The target is a DUF910 family protein from Bacilli: MKTVYDVRQLLKKYGTFVYTGDRIGDIELMEMEIDDLFSYKFIHQDDYTFAKLILRKERTRLSRREEKW

The starting binder is an antibody Fv: VH: EVKLEESGGGLVQPGGSMKLSCVASGFTSDYISINWVRQSPEKGLEWVAEIQMEEDLEVTYYAESVKGRFTISSDKSKRSVYLQMNNLRAEDTGIYFCSLDDGLDDYWGQGTLVTVSS VL: QAVVTQESALTTSPGETVTLTCRSSTGAVTDDHYANWVQEKPDHLFTGLIGGTNNRVPGVPARFSGSLIGDKAALTITGAQTDDEAIYFCALIIGDDQVFGGGTKLTVL

In silico complex, binder last:
């Protein structure tokens, strides 16, 4: 699991699909859904850590693109 | 400015071990990724391993050719990333670079030569 | 086992526009492959140019641009300069791997 696509597939496996048309907003909602799955023990520490870093990387990428301009 | 410096390369016999170091400075992002990439005349550029870090979270990835033999790790207090290479083979010979991805930009060091030869 | 393919060599002239391509054996290259472009000059001097398909690294001249063209990632140099003579590598994220192409040797005559 290494990309946002992989995190979407993980969420889809548990019946969640996040698409609002806003990439930053989608990333934020996906983080919340991952936190929920972990807190309810549906996913283990490893999947949680991979998903959080993948989503944080994408959020950082999008935010830094705006800040540089 | 981001600066990367690799060290620890040299000559080693097949089956031997070696530890590479990458010291990174000048980045301002809370998220960083450090990759080890090697270059050889036969294979060109080949990705070896990655460590992604953000606060207290850390994940690692390995190329299939090095799984079980190489270990990537970090020491944040020294701003260093390491590549422990065990059971080295002739095909591991090359110039090893560390690169830093801070979420958008990609920076490279000057490389350290690893030679695996009898 | 994915293979990333680039032109082995291209020749251009100062002032011309040249486009380098990056193709995956697994199918179409998309934004989810996070195409990166890196320049190599002698002696093993690597400079990141483009990250995440089209994001120019700070300090990289504006004549360098990244895009997706058809099923491939592309690096375009608009108004090539003699100093652009180098080897250019692309890298794609495929599965858990970063996969490099073989590099394109660009000659500027």
């Amino acid at each position: 699991m290494k990309t946002v696509y992989d995190v979407r597939q993980l969420l889809k496996k548990y019946g969640t699909f996040v698409y609002t048309g806003d990439r930053i907003g989608d990333i934020e909602l996906m983080e919340m859904e991952i936190d929920d799955l972990f807190s309810y023990k549906f996913i283990h520490q490893d999947d949680y850590t991979f998903a959080k870093l993948i989503l944080r990387k994408e959020r950082t990428r999008l935010s830094r693109r705006e800040e540089k301009w | 400015e981001v600066k990367l410096e690799e060290s620890g390369g040299g000559l080693v016999q097949p089956g031997g071990s070696m530890k590479l170091s990458c010291v990174a400075s000048g980045f301002t992002s809370d998220y960083i990724s450090i990759n080890w990439v090697r270059q050889s005349p036969e294979k060109g550029l080949e990705w070896v391993a990655e460590i992604q870090m953000e606060e207290d979270l850390e994940v690692t990835y390995y190329a299939e050719s090095v799984k079980g033999r190489f270990t990537i790790s970090s020491d944040k207090s020294k701003r260093s990333v390491y590549l422990q290479m065990n059971n080295l083979r002739a095909e591991d010979t090359g110039i090893y670079f560390c690169s830093l991805d801070d979420g958008l930009d990609d920076y490279w060091g000057q490389g350290t030569l690893v030679t695996v030869s009898s | 086992q994915a293979v990333v393919t680039q032109e082995s060599a291209l020749t251009t002239s100062p002032g011309e526009t040249v486009t380098l391509t990056c193709r995956s054996s697994t199918g179409a290259v998309t934004d989810d492959h996070y195409a990166n472009w890196v320049q190599e000059k002698p002696d093993h001097l690597f400079t990141g140019l483009i990250g995440g398909t089209n994001n120019r690294v700070p300090g990289v001249p504006a004549r360098f641009s990244g895009s997706l063209i058809g099923d491939k990632a592309a690096l375009t140099i608009t108004g090539a300069q003699t100093d652009d003579e180098a080897i250019y590598f692309c890298a794609l994220i495929i599965g858990d791997d970063q996969v490099f192409g073989g590099g394109t040797k660009l000659t500027v005559l």

The site spans the target's N-terminal residues, including K2, a largely nonpolar helical patch at T49, F50 and L53, and a basic helical stretch from R56 to K68. Binder residues carry H: for the heavy chain or L: for the light chain, target residues have no prefix, and numbering is sequential along each chain. All structures here are computed rather than measured, so read every effect on binding as a prediction. Each round applies swaps to the incumbent, the best design so far.

## Round 1

Problem: What follows from E to W at position H:50, D to L at H:101 and D to Y at H:102?

Solution: The variant is expected to be a far weaker binder, and the starting design stays. H:E50, H:D101 and H:D102 form salt bridges with K2, K57 and R64, respectively. The variant cannot be placed reliably, so its contacts are unknown, but removing these acids probably spoils the charge match.

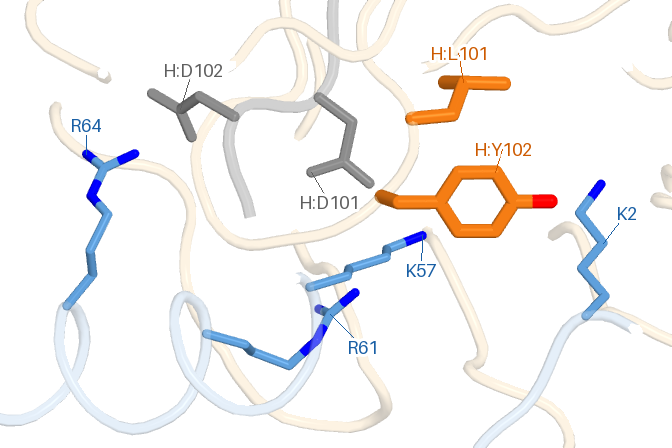
D to Y at H:102 and D to L at H:101, laid onto the earlier pose near K2, K57, R61 and R64, with old side chains gray, new ones orange and target residues blue. In every panel, a dashed line is a polar contact in that particular model; the text follows the consensus of the predictions, so the two can differ.

## Round 2

Problem: How does the design fare with E to D at position H:50 and N to Y at L:55?

Solution: It outperforms the start in silico and becomes the incumbent. The shorter H:D50 keeps the salt bridge to K2. Whereas L:N55 only grazes R65, L:Y55 rests against R65 and K68, and H:L104 also gains contact with R65. An aromatic ring can lie along long basic side chains, a plausible source of the gain, though the swaps are not separated here.

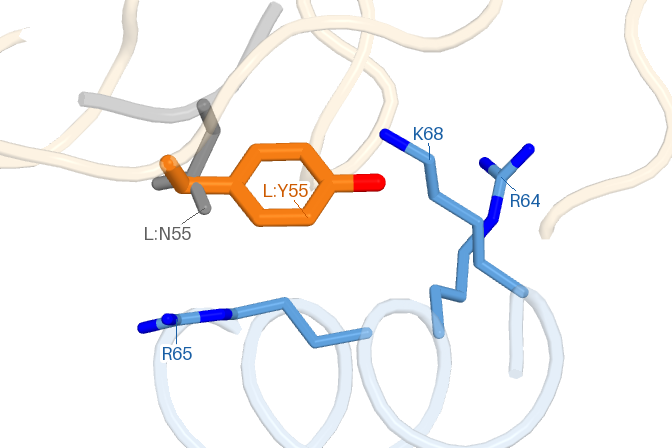
N to Y at L:55, with R64, R65 and K68.

## Round 3

Problem: What happens with D to Y at position H:50, E to I at H:54 and Y to R at L:34?

Solution: These swaps are predicted to destabilize the complex greatly and are dropped. In the incumbent, H:D50 pairs with K2 and H:E54 with R56, while L:Y34 contacts T3 and R61 and hydrogen-bonds to the V4 backbone. No trustworthy pose emerges for the variant. Losing two acids while adding an arginine probably suits this basic surface poorly.

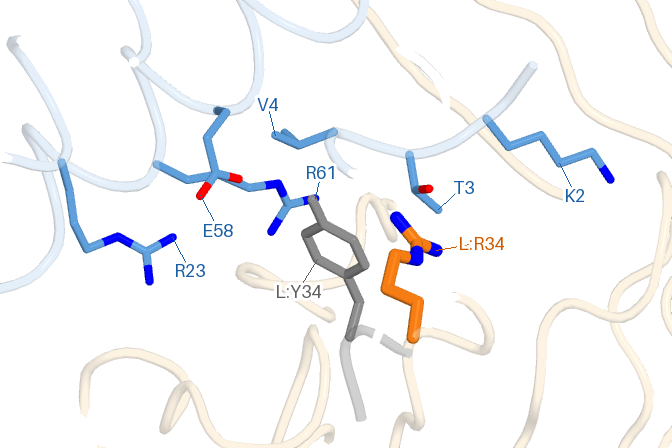
Y to R at L:34, with nearby residues including T3, V4 and R61.

## Round 4

Problem: What does Y to E at position L:34 do alone?

Solution: The variant is predicted to bind more tightly and takes over as incumbent. The tyrosine's contacts with T3, V4 and R61 give way to a salt bridge from L:E34 to K57, while H:D101 loses its own bridge to that lysine. An acid seems to suit this basic neighborhood better than a ring.

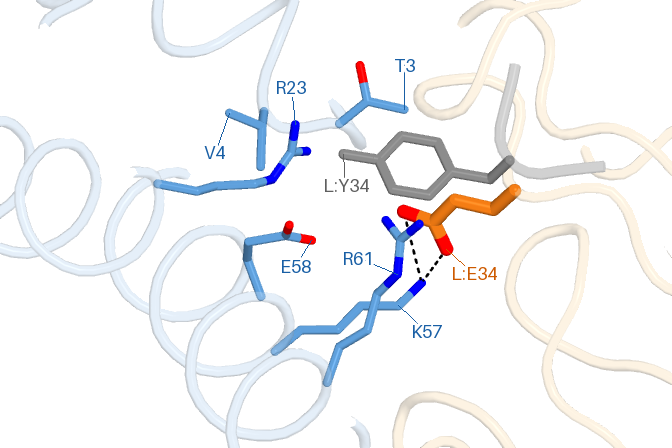
Y to E at L:34, with T3, V4, K57 and R61.

## Round 5

Problem: What comes of S to D at position H:33, D to E at H:50 and Q to W at L:98?

Solution: The combination underperforms in silico and is set aside. H:S33 has no steady contact, whereas H:D33 bridges to K57. H:50 still pairs with K2, and L:98 still only brushes it. Elsewhere, H:D101 regains K57 and H:Y31 reaches R56, but L:E34 loses K57, H:L104 loses R61 and L:Y55 loses K68. The acids may be competing for one lysine, so a new bridge need not be a net gain.

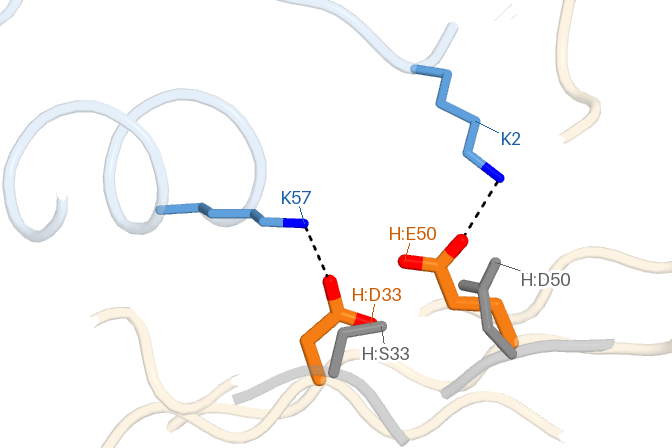
D to E at H:50 and S to D at H:33, with K2 and K57.

## Round 6

Problem: How do G to V at position H:103, L to I at H:104 and D to K at L:97 affect the design?

Solution: It is predicted to bind far more weakly, so the incumbent stands. Beforehand, H:L104 lies against R61, R64 and R65, while H:G103 skims R61 and L:D97 skims K2. The variant has no dependable pose to explain the loss. Branched side chains might strain CDR-H3, or the new lysine might repel K2.

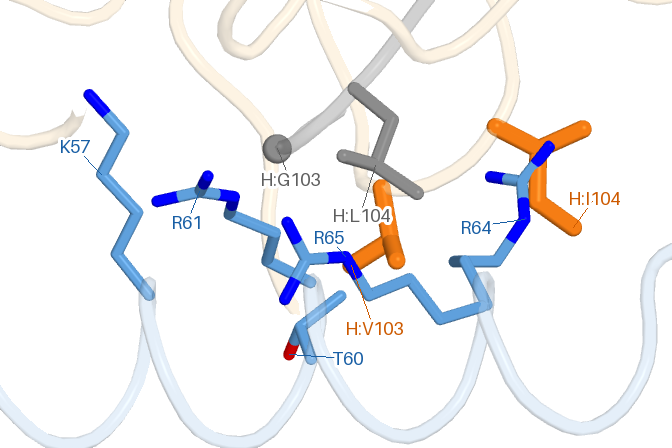
L to I at H:104 and G to V at H:103, laid onto the earlier pose near R61, R64 and R65.

## Round 7

Problem: What is the effect of Y to F at position H:31, E to Y at H:54 and E to S at H:58?

Solution: The result is expected to be a stronger binder, and all three swaps carry forward. H:F31 keeps the tyrosine's contacts with L53 and K57 but not T60. H:Y54 still lies against R56, without the salt bridge, and H:58 stays at the fringe of T49 and L53. L:Y55 loses K68. These changes, mostly losses, do not explain the gain.

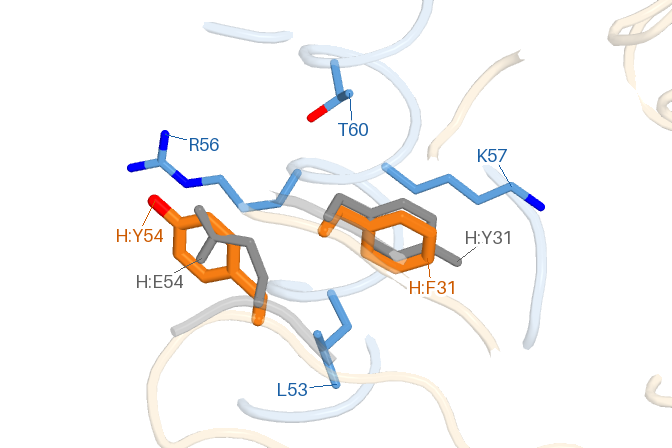
Y to F at H:31 and E to Y at H:54, with L53, R56, K57 and T60.

## Round 8

Problem: Where do Y to S at position H:54, L to I at H:104 and G to R at L:52 lead?

Solution: They are predicted to destabilize the complex and are discarded. H:S54 replaces ring packing against R56 with hydrogen bonds, and H:I104 keeps the leucine's partners. L:G52 scarcely meets R61 and R65, whereas L:R52 bridges to E58 but presses its positive charge against R61. Also lost are the L:E34 bridge to R61 and hydrogen bonds from L:Y55 to R65 and L:R56 to K68. Charge repulsion may contribute, though no swap is isolated.

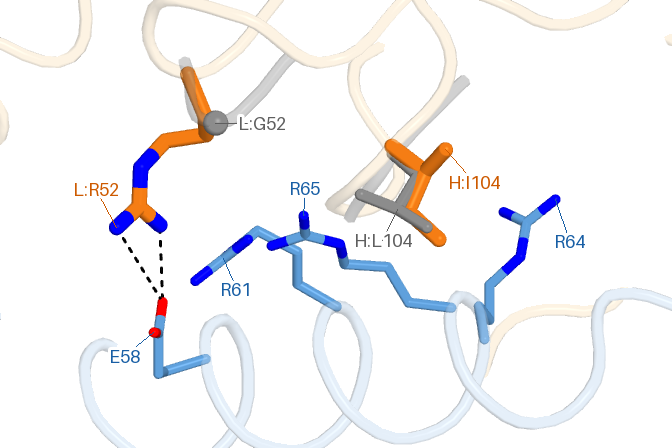
L to I at H:104 and G to R at L:52, with E58, R61, R64 and R65.

## Round 9

Problem: How does D to E at position L:32 turn out?

Solution: The variant is expected to be a weaker binder and is not kept. Either acid rests against Y5, but H:L104 loses contact with R61. The local contacts offer no explanation, although the longer side chain may disturb the fit elsewhere.

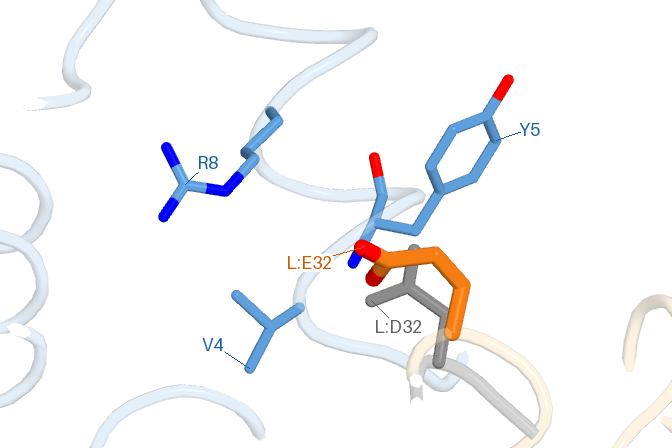
D to E at L:32, with V4, Y5 and R8.

## Round 10

Problem: What results from D to E at position H:50, Q to L at H:52 and Q to W at L:98?

Solution: The swaps are predicted to stabilize the complex, giving a new incumbent. H:Q52 hardly reaches K2 or L53, whereas H:L52 settles against L53. H:50 keeps its bridge to K2, and L:98 remains marginal. H:F31 trades L53 for R56 and H:D101 gains a bridge to R61, while H:L104 loses R61 and H:D105 loses R64. The other two swaps also appear in the losing round 5, which points to the nonpolar contact of H:L52, though the differing backgrounds leave this an inference.

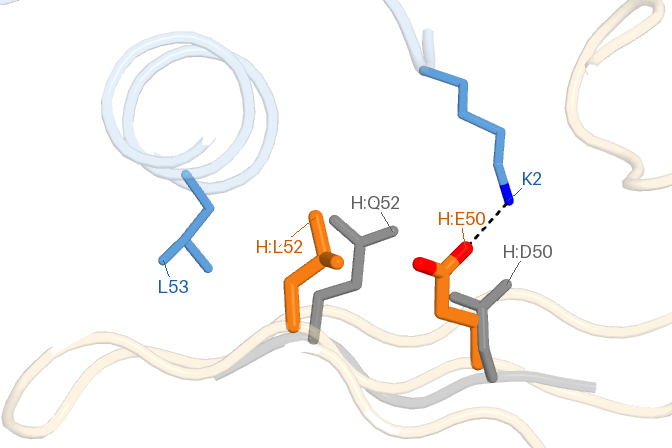
Q to L at H:52 and D to E at H:50, with K2 and L53.

## Round 11

Problem: What does Y to Q at position L:55 do?

Solution: The design is predicted to bind more weakly, so tyrosine stays. Glutamine keeps contact with R65 and adds a hydrogen bond to it, but H:D101 loses its bridge to R61. A broad ring seems to serve better here than a flexible amide, consistent with round 2.

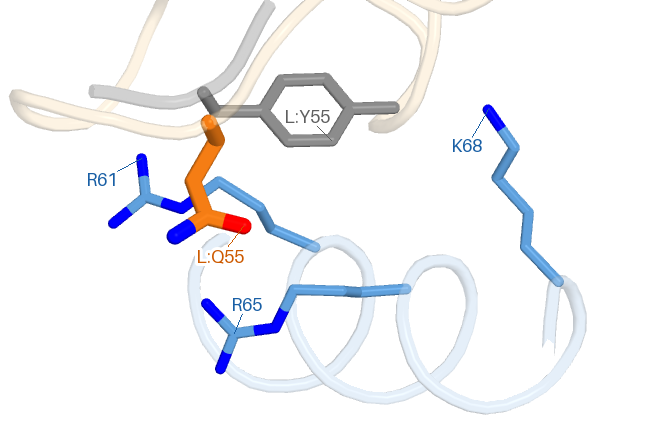
Y to Q at L:55, with R61, R65 and K68.

## Round 12

Problem: How does the design respond to S to Y at position H:29, L to I at H:52 and D to E at L:96?

Solution: It underperforms in silico, leaving the incumbent in place. H:Y29 leans on R64, which the serine only skirts. L:E96 keeps the backbone hydrogen bonds with M1 and K2, adds packing against K2 and avoids the aspartate's closeness to the like-charged D6. However, H:I52 largely withdraws from L53, and H:D101 loses R61. These losses may outweigh the gains.

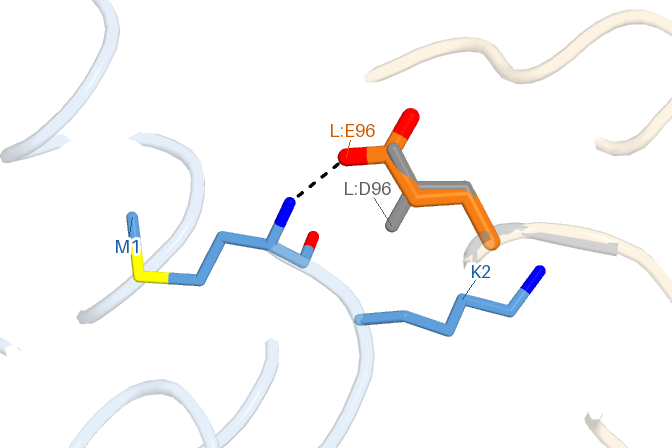
D to E at L:96, with M1 and K2.

## Round 13

Problem: What follows from Y to F at position H:54?

Solution: Predicted binding is about the same, and the incumbent is retained. Tyrosine contacts L53 and R56, while phenylalanine contacts only R56. This suggests that the hydroxyl adds little to what the ring provides.

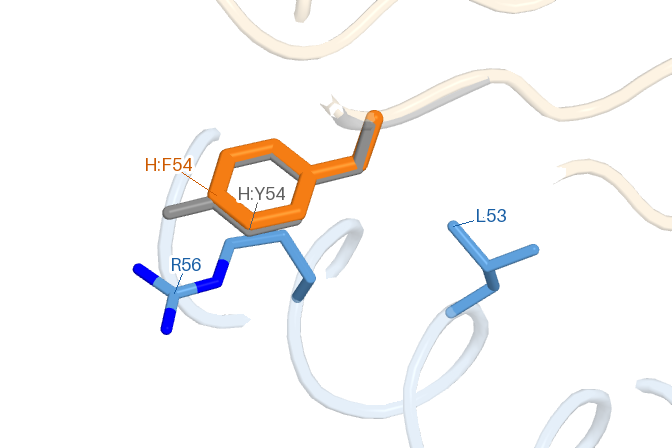
Y to F at H:54, with L53 and R56.

## Round 14

Problem: What happens with V to Y at position H:59?

Solution: This swap is predicted to destabilize the complex and is dropped. Valine nestles against T49, F50 and L53. Tyrosine instead meets M1 and F50 and hydrogen-bonds to D47, and the binder shifts on the target. H:D30 gains a bridge to R56, while H:F31 moves from R56, K57 and T60 to F50 and L53. The ring is probably too large for the valine's niche.

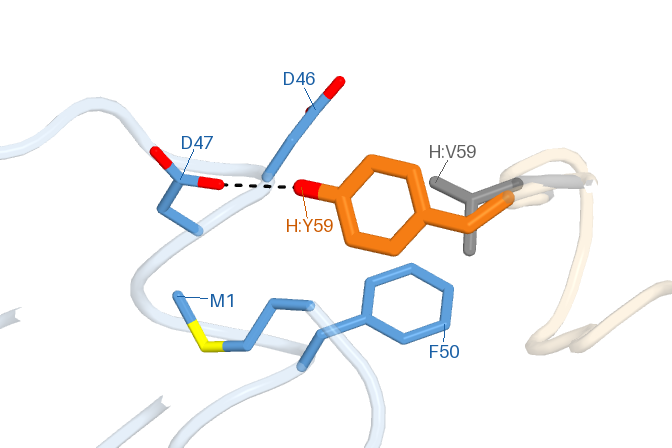
V to Y at H:59, with the old binder laid onto the new pose near M1, D46, D47 and F50.

## Round 15

Problem: What comes of F to A at position H:31 and D to Y at L:96?

Solution: A weaker binder is expected, and neither swap is kept. Alanine retains only a trace of the phenylalanine's contact with R56, K57 and T60. L:Y96 lies against M1 and still bonds to its backbone, but loses the hydrogen bond to K2. H:E50 and H:L52 gain K57 and H:D30 gains T60, while H:L57 loses T49, H:D101 loses R61 and L:E34 loses K57. The missing ring at H:31 is a plausible cost, but either swap could be responsible.

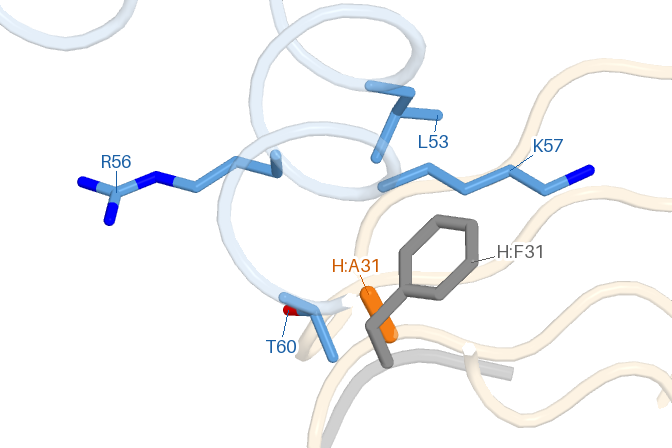
F to A at H:31, with L53, R56, K57 and T60.

## What the predictions favor

The best design overall comes from round 10 and far outperforms the start in silico: VH: EVKLEESGGGLVQPGGSMKLSCVASGFTSDFISINWVRQSPEKGLEWVAEILMYEDLSVTYYAESVKGRFTISSDKSKRSVYLQMNNLRAEDTGIYFCSLDDGLDDYWGQGTLVTVSS VL: QAVVTQESALTTSPGETVTLTCRSSTGAVTDDHEANWVQEKPDHLFTGLIGGTNYRVPGVPARFSGSLIGDKAALTITGAQTDDEAIYFCALIIGDDWVFGGGTKLTVL

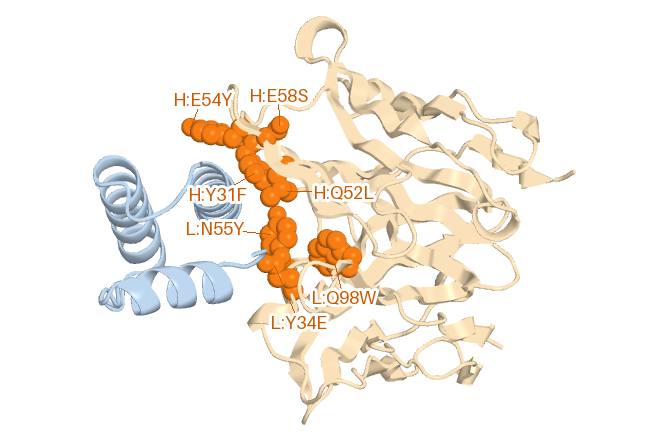
The final complex, with the target pale blue, the binder pale orange and side chains that differ from the start as orange spheres.

Its new residues are H:F31, H:L52, H:Y54, H:S58, L:E34, L:Y55 and L:W98, with H:50 back at glutamate.

The predictions favor acids placed against the target's basic residues: H:E50 at K2, H:D101 at R61, H:D102 at R64 and L:E34 at K57 and R61. Only L:E34 has the support of a single swap. L:D96 and the unvaried H:Y61 hold the N-terminus through hydrogen bonds.

They also favor rings along the long basic side chains, with H:F31 at R56 and K57, tyrosine or phenylalanine at H:54 against R56, and L:Y55 at R65. Aliphatic H:L52, H:L57 and H:V59 cover the patch around L53, while H:L104 lies against R64 and R65.

The models disfavor tyrosine at H:59, glutamine at L:55 and the longer acid at L:32. Combined swaps also argue, less directly, against aromatics at H:50, alanine at H:31, removing several acids at once and adding positive charge. An extra salt bridge or hydrogen bond often accompanies weaker predicted binding, so weigh each against the contacts it displaces.